Biochemist: The target is 4-hydroxybenzoyl-CoA thioesterase from a Rhodospirillaceae bacterium.

Target sequence: MKKLRTEKIVYLGECDSQGIVNYPNYFTWFDRNCQKLFSSVGLPLHKMFKEYDIDGVPIVEATSKFKAPARSDDVVKIETWVNQWNGKIFIVEHRLIKDGDVVIEGREVRAWVVRDLSRPSGIRAAQVPEEVIARFTD

Starting minibinder sequence: GKFYARILAEFPGKDEYYLLRVRNDDDDDINYEVEKLTKKEFKKIKEELEEKKKKMDIDEYLDFISQ

Predicted starting complex, target first:
Amino acid sequence: MKKLRTEKIVYLGECDSQGIVNYPNYFTWFDRNCQKLFSSVGLPLHKMFKEYDIDGVPIVEATSKFKAPARSDDVVKIETWVNQWNGKIFIVEHRLIKDGDVVIEGREVRAWVVRDLSRPSGIRAAQVPEEVIARFTD
Amino acid sequence: GKFYARILAEFPGKDEYYLLRVRNDDDDDINYEVEKLTKKEFKKIKEELEEKKKKMDIDEYLDFISQ
């Protein structure tokens, strides 16, 4: 399976007064990495949404487990991959690596959604196309 | 994005737990509201979400989290 590896320099503006990263910023980094993962297989999200006529691939649920924080001026590595494709949903996993140790693990459930104005949400889930899935296999 | 996802974060070594409420919007920025939880509250919310997922298909669940 395709894994994206990126580097992130932690800036002071992303941290609290003690120099520890504010918790929502980890989620932002993971979401950005998911976008980069899709781009790396030829599916930049804004083009993919238009090509397949979908409303998006929103996160419907996520969890993260933090063994140690990142701090201002750290250089960390972030690994991101689609761990599982399950019809209309898929599971993205992340690892944040500091000094060779995995210190944060993230997991997201995302749905492949099309516009459906008959539903309260305005969307419904649809089957992920096999040609999309195939791009993430080695 | 048009909906509010609930994201649970835990720091077991610090005994800290958080709920992030995320509204996606059309300009790629993600807006957060962060609420610190007790361990008891975290467990209760986690159990509620797991129970809803078991009772609902994905479209019903999307409707649920978009309200």
């Amino acid at each position: 399976m395709k894994k994206l590896r990126t580097e992130k320099i932690v800036y002071l503006g992303e941290c609290d007064s003690q120099g520890i990263v504010n918790y929502p910023n980890y989620f932002t980094w993971f979401d950005r990495n998911c976008q980069k993962l899709f781009s790396s297989v030829g599916l930049p999200l804004h083009k993919m949404f238009k090509e397949y006529d979908i409303d998006g691939v929103p996160i419907v649920e996520a969890t993260s487990k933090f063994k140690a924080p990142a701090r201002s001026d750290d250089v960390v590595k972030i690994e991101t991959w689609v761990n599982q494709w399950n019809g209309k949903i898929f599971i993205v996993e992340h690892r944040l690596i500091k000094d060779g140790d995995v210190v944060i693990e993230g997991r997201e459930v995302r749905a492949w959604v099309v516009r459906d104005l008959s539903r309260p949400s305005g969307i419904r889930a649809a089957q992920v196309p096999e040609e999309v899935i195939a791009r993430f296999t080695d | 994005g048009k909906f509010y996802a609930r994201i649970l974060a835990e720091f077991p070594g610090k005994d800290e737990y958080y709920l992030l409420r995320v509204r996606n919007d059309d300009d790629d920025d993600i807006n957060y509201e962060v609420e610190k939880l007790t361990k008891k509250e975290f467990k209760k919310i986690k159990e509620e979400l797991e129970e809803k997922k078991k009772k609902m298909d994905i479209d019903e669940y999307l409707d649920f989290i978009s309200q």

Structural biologist: All structures and effects on binding here are computed predictions, untested by experiment.

Biochemist: What happens in the first step, with phenylalanine in place of the binder's Leu8 and valine in place of its Pro12?

Structural biologist: Predicted binding is greatly improved, and this becomes the parent sequence. Phe8, in the binder's first strand, keeps the backbone hydrogen bonds to target Ala62 and Ser64 and adds packing against Glu61 and Thr63. Val12, in the following loop, still meets target Lys65, reaches Lys67 and gains a backbone bond to Phe66. Unlike proline, valine has an amide hydrogen to donate, which may extend the strand pairing, though neither mutation is tested alone.

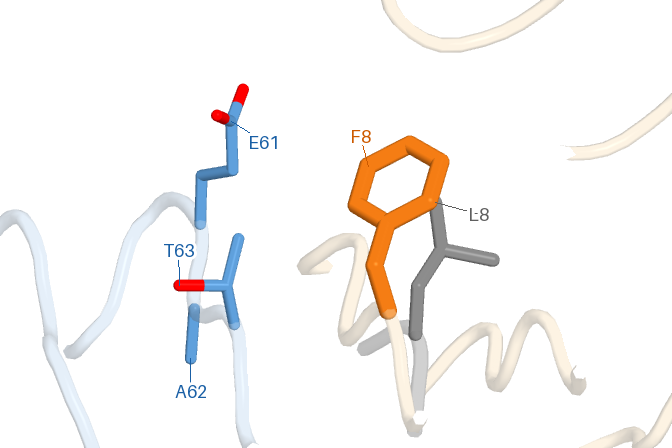
Phenylalanine (orange) in place of Leu8 (gray), with target Glu61, Ala62 and Thr63 in blue. Dashes in these pictures mark polar contacts in a single prediction; a bond that most other predictions lack is treated as absent in the text.

Biochemist: What about tryptophan in place of Phe3 and proline in place of Glu10?

Structural biologist: That scores far below the parent sequence. Phe3, in a loop, rests against target Pro58 and Ile123, whereas tryptophan finds no lasting partner. Pro10 loses the first strand's backbone bonds to target Ser64 and Phe66, as one might expect without an amide hydrogen.

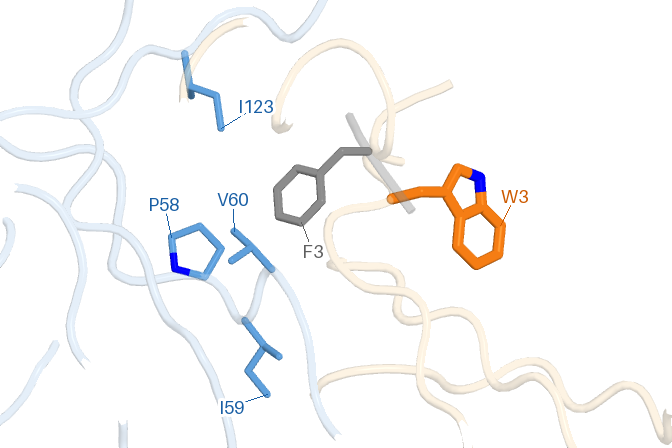
Tryptophan in place of Phe3, with target Pro58, Ile59, Val60 and Ile123.

Biochemist: And isoleucine in place of Phe3, with glycine in place of Asp59?

Structural biologist: It comes out far behind in the prediction. Ile3 reaches target Pro58 but not Ile123. In the binder's second helix, Asp59 lies against target Arg119 and Arg124 and hydrogen-bonds to the Ala125 backbone. Glycine offers only a backbone bond to target Arg119 and may also loosen the helix.

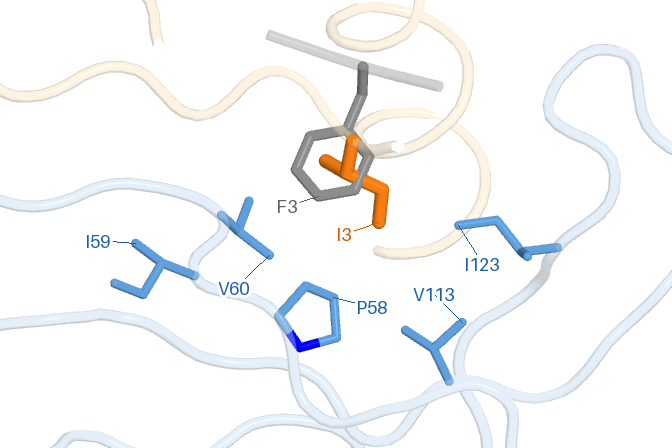
Isoleucine in place of Phe3, with target Pro58, Val60 and Ile123.

Biochemist: How does lysine in place of Phe3 fare with alanine in place of Arg6?

Structural biologist: Predicted binding is sharply reduced. Lysine loses the ring's packing, and its charge probably suits that nonpolar patch poorly. In the first strand, Ala6 keeps the backbone bond to target Ala62 but loses the one to Val60.

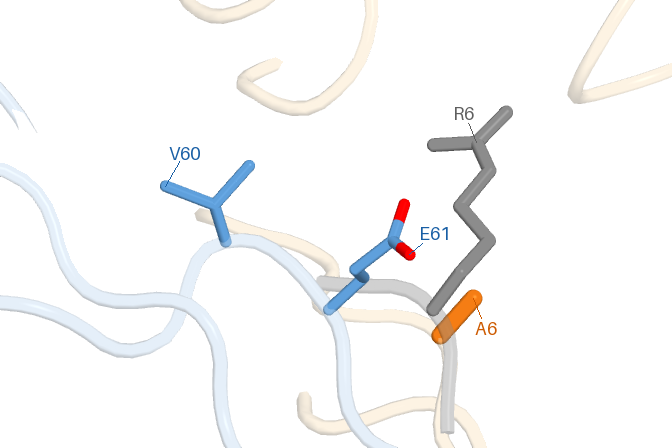
Alanine in place of Arg6, with target Val60 and Glu61.

Biochemist: Suppose there is tyrosine in place of Phe8 and histidine in place of Tyr61.

Structural biologist: The design is far inferior by the score. Tyr8 retains the strand pairing and the contact with target Thr63, but leaves Glu61. His61, in the binder's second helix, still meets target Val60 but lacks tyrosine's hydrogen bond to Glu61, perhaps because it is shorter.

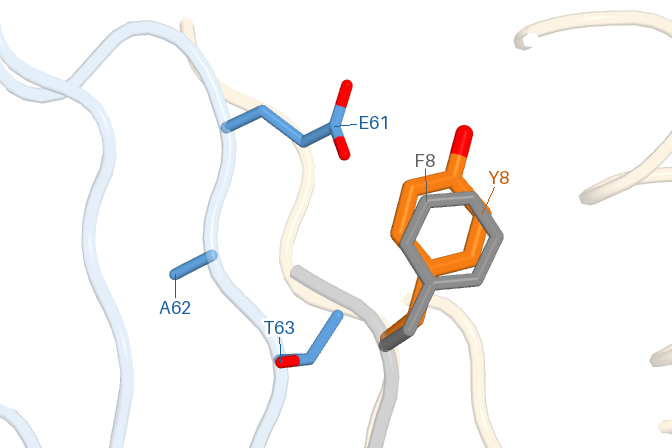
Tyrosine in place of Phe8, with target Glu61, Ala62 and Thr63.

Biochemist: What if tyrosine in place of Phe8 comes with tryptophan in place of Ile7?

Structural biologist: That scores below the parent sequence. Ile7, in the first strand, contacts target Phe27 and Ala62. Tryptophan adds target Tyr23, Pro24, Thr63, Ser64 and Phe66, hydrogen-bonding to Ser64, while Tyr8 keeps phenylalanine's partners. These richer contacts don't explain the decline.

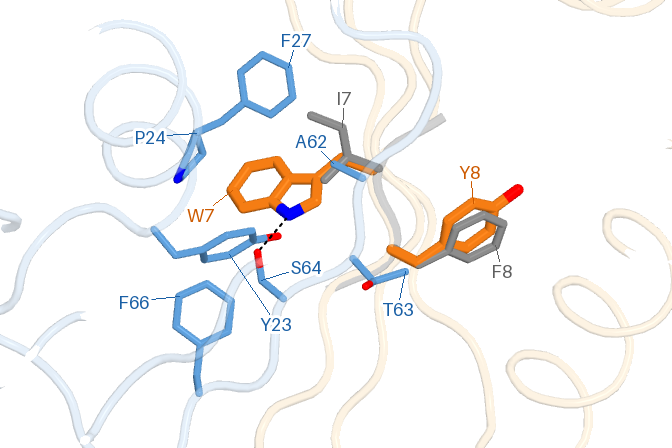
Tryptophan in place of Ile7 and tyrosine in place of Phe8, with target Tyr23, Phe27, Ser64 and Phe66.

Biochemist: What follows from tyrosine in place of Phe11 and alanine in place of Val34?

Structural biologist: Predicted binding is greatly reduced. Phe11, in the first strand, touches target Tyr23 and Phe66, but tyrosine holds only Phe66. Its hydroxyl may be awkward among those rings. Position 34 is marginal to the interface either way, although alanine could weaken the binder's third strand.

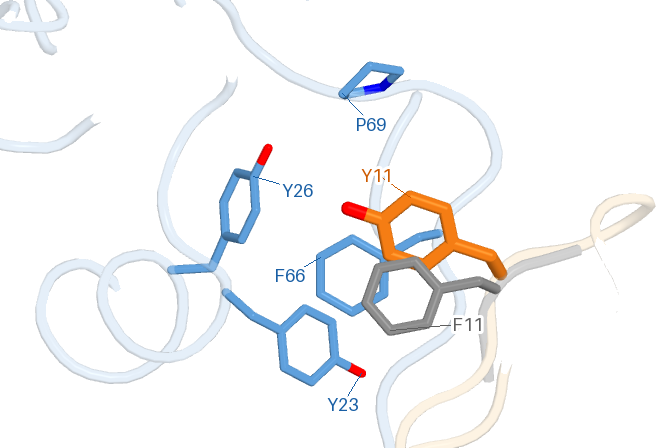
Tyrosine in place of Phe11, with target Tyr23, Tyr26, Phe66 and Pro69.

Biochemist: And valine in place of Ile58, alongside tyrosine in place of Phe8?

Structural biologist: The prediction puts it far behind. Tyr8 preserves the old contacts. Ile58, in the second helix, spans target Lys88, Ile89 and Ala125, while the shorter valine reaches only Ala125. That lost packing may matter, but Tyr8 also recurs in declining designs, so the blame stays unresolved.

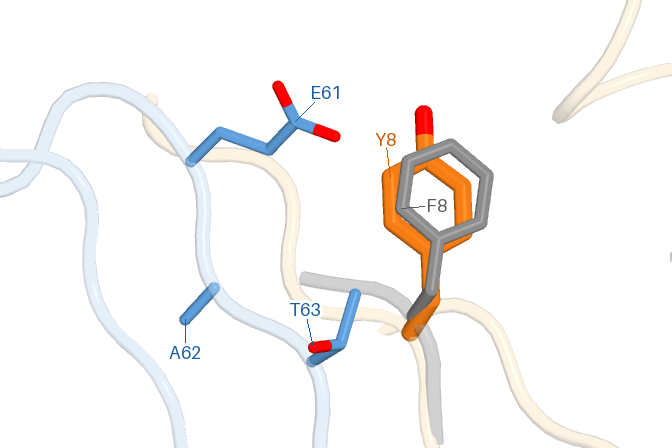
Tyrosine in place of Phe8, beside target Glu61, Ala62 and Thr63.

Biochemist: How about tryptophan in place of Glu10 and arginine in place of Asp63?

Structural biologist: It scores far below the parent sequence. Trp10 keeps the backbone bonds and leans on target Lys65. In the second helix, however, Arg63 gives up aspartate's salt bridge to target Arg119 and hydrogen bond to Ser121. Putting a positive charge near that arginine is plausibly costly.

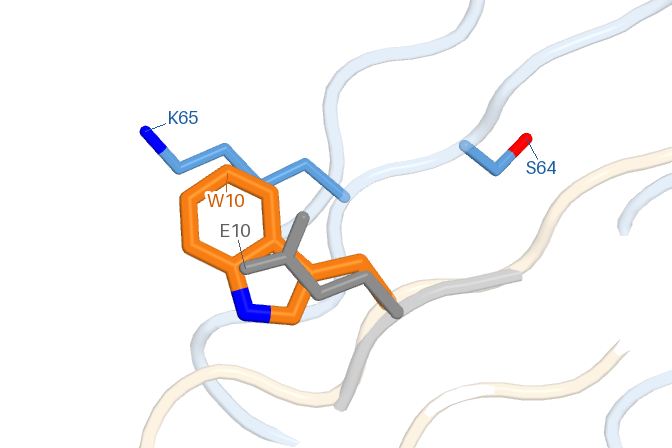
Tryptophan in place of Glu10, with target Ser64 and Lys65.

Biochemist: What does methionine do in place of both Phe11 and Ile58?

Structural biologist: Predicted binding is reduced. Met11 still contacts target Tyr23 and Phe66, and Met58 keeps target Ile89 and Ala125 but loses Lys88. Flexible methionine may fill these sites less snugly than a ring or a branched chain.

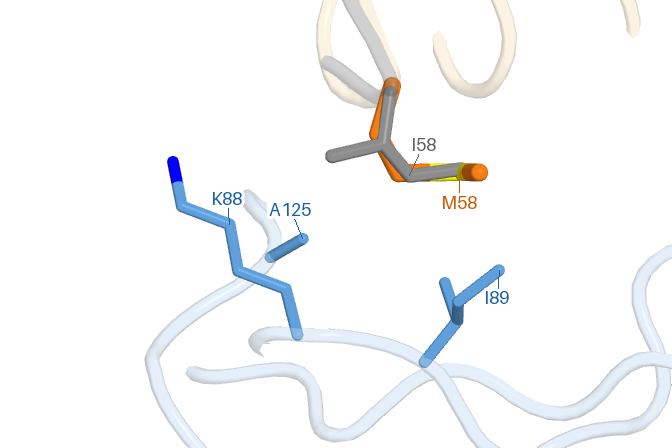
Methionine in place of Ile58, with target Lys88, Ile89 and Ala125.

Biochemist: And glycine in place of Arg6, with isoleucine in place of Phe8?

Structural biologist: By the score, that is far inferior. The binder shifts, and these positions lose their backbone bonds to target Val60, Ala62 and Ser64. Ile8 only grazes the surface. Glycine's flexibility could undermine the paired strand, though its effect isn't isolated.

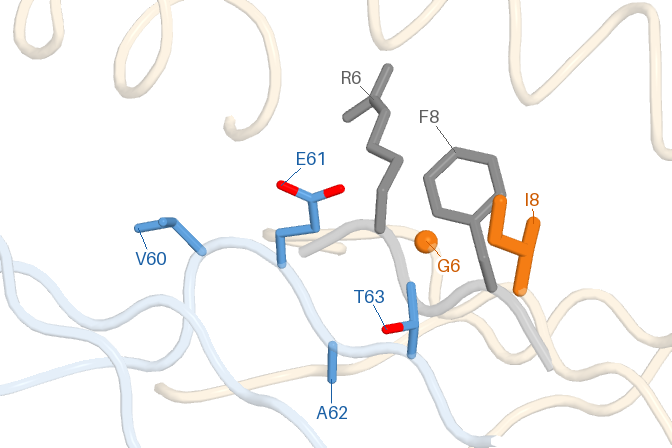
Glycine in place of Arg6 and isoleucine in place of Phe8, with target Val60 through Thr63.

Biochemist: What about valine in place of Ala9 and alanine in place of Ile65?

Structural biologist: Predicted binding is essentially unchanged, so the parent sequence stays. In the first strand, Val9 adds target Tyr23 and Phe27 to alanine's contact with Phe66. Ala65, in the second helix, gives up a glancing contact with target Val60. Losses elsewhere, including binder Tyr61's bond to target Glu61, may offset any gain.

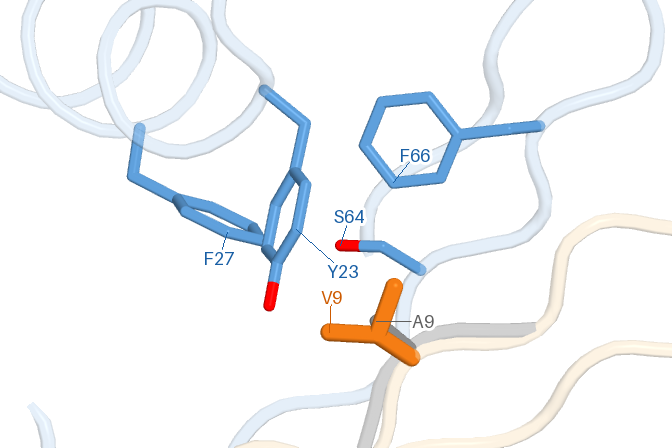
Valine in place of Ala9, with target Tyr23, Phe27, Ser64 and Phe66.

Biochemist: How does the step with alanine in place of Arg6 and isoleucine in place of Val12 go?

Structural biologist: It comes out behind in the prediction. Ala6 again lacks the backbone bond to target Val60. Ile12 stays bonded to target Phe66 and in contact with Lys67, but its packing moves from Lys65 to Phe66. Shorter strand pairing is one possible cause.

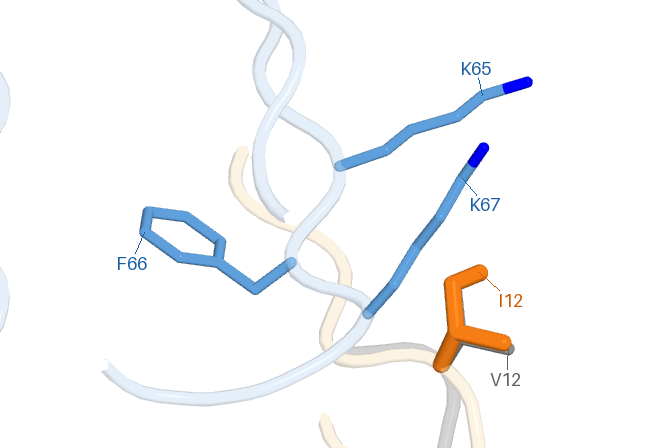
Isoleucine in place of Val12, with target Lys65, Phe66 and Lys67.

Biochemist: And asparagine in place of Arg6, with phenylalanine in place of Glu60?

Structural biologist: That scores far below the parent sequence. Asn6 keeps the backbone bonds, and binder position 60, in the second helix, only skims target Arg119 before and after. Binder Leu62 loses target Ile123, but the contacts don't account for so large a drop.

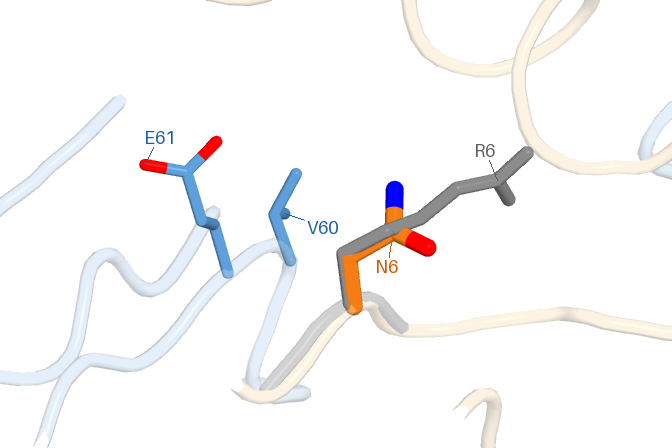
Asparagine in place of Arg6, with target Val60 and Glu61.

Biochemist: What happens with arginine in place of both Lys53 and Leu62?

Structural biologist: This is superior by the score, and both mutations join the parent sequence. In the first helix, Arg53 keeps lysine's salt bridge to target Glu61 and adds packing against Glu61 and Val109, despite nearing the positive Arg107. Arg62, in the second helix, keeps target Val60 but loses Ile123. Binder Asp57 also gains a salt bridge to target Lys88. Arginine's reach at 53 may help, but the credit belongs to the pair.

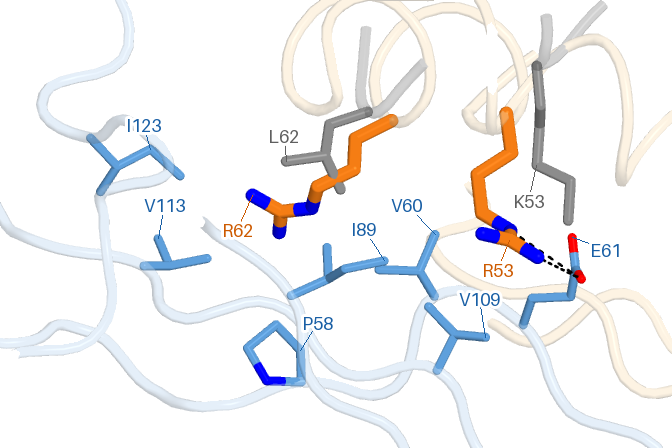
Arginine in place of Lys53 and Leu62, with target Val60, Glu61, Val109 and Ile123.

Biochemist: From there, what about glycine in place of Asp15 and arginine in place of Asn24?

Structural biologist: Predicted binding is reduced. Neither original residue, both in the second strand, engages the target consistently. Arg24 gains a salt bridge to target Asp55, while Gly15 stays uninvolved. Those contacts leave the decline unexplained, though glycine might destabilize the strand.

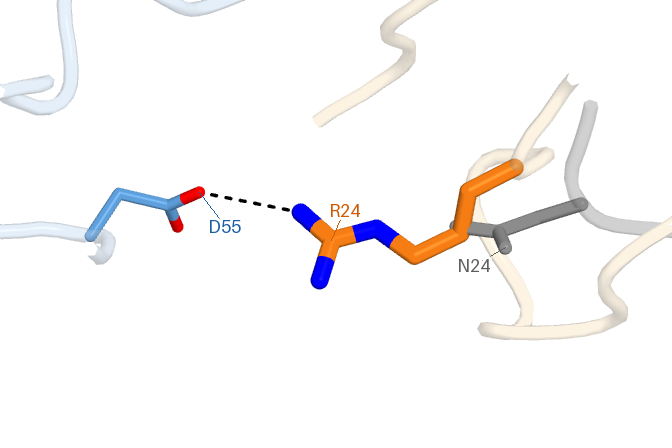
Arginine in place of Asn24 near target Asp55, with the old binder overlaid on the new pose.

Biochemist: And lysine in place of Tyr18, with asparagine in place of Ile30?

Structural biologist: It scores about level with the parent sequence, which is retained. Neither old side chain has a persistent target partner. Lys18, in the second strand, brushes target Tyr23, and Asn30, in the third, settles against target Pro24, with no evident net benefit.

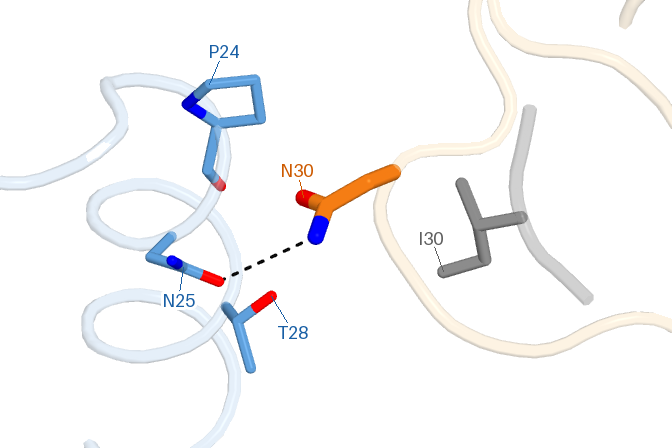
Asparagine in place of Ile30 near target Pro24, Asn25 and Thr28, with the old binder overlaid on the new pose.

Biochemist: What comes of phenylalanine in place of Tyr4 and valine in place of Ala9?

Structural biologist: Predicted binding is about unchanged, and neither is carried forward. Either ring at position 4, in the first strand, just skirts target Ile59 and Val60. Val9 firms up a faint contact with target Phe66, and again seems merely tolerated.

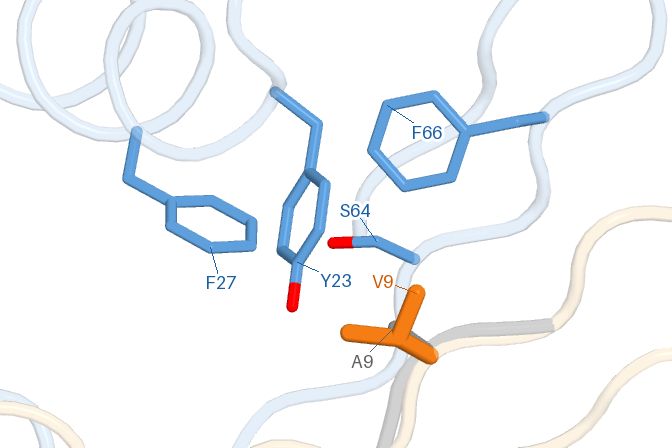
Valine in place of Ala9, beside target Tyr23, Phe27, Ser64 and Phe66.

Biochemist: Which design is best overall?

Structural biologist: The one carrying Phe8, Val12, Arg53 and Arg62. It scores far above the starting design, and its interface is predicted with confidence.

Final sequence: GKFYARIFAEFVGKDEYYLLRVRNDDDDDINYEVEKLTKKEFKKIKEELEEKRKKMDIDEYRDFISQ

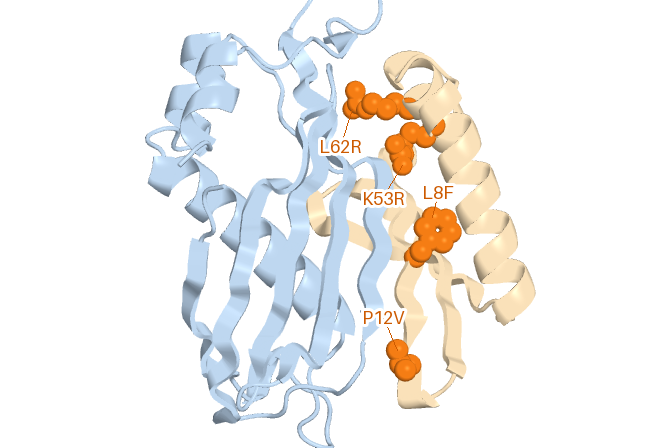
The final complex, with the target pale blue, the binder pale orange and side chains that differ from the start as orange spheres.

Biochemist: So what does this target want from a binder?

Structural biologist: The predictions favor a strand whose backbone, at binder positions 6, 8, 10 and 12, pairs with target Val60, Ala62, Ser64 and Phe66. They favor arginine at 6, phenylalanine at 8 and valine at 12. Alongside, the binder's hydrophobic Ile7, Phe11, Leu20 and Tyr32 cover the target patch of Tyr23, Pro24, Phe27 and Phe66.

From the helices, the favored design brings Arg53 and Tyr61 to target Glu61, Arg62 to target Val60, and Ile58 to target Lys88 and Ile89. Acidic side chains appear to suit the basic surface nearby, with Asp57 at target Lys88 and Asp59 at target Arg124 and Ala125.

The predictions disfavor designs with proline or glycine in the pairing strand, replacements for Phe3, tyrosine at 8 or 11, a shorter side chain at 58, 59 or 61, or a charge reversal at 63. Because the mutations come in pairs, each of these preferences is an inference, and extra contacts alone do not ensure better predicted binding.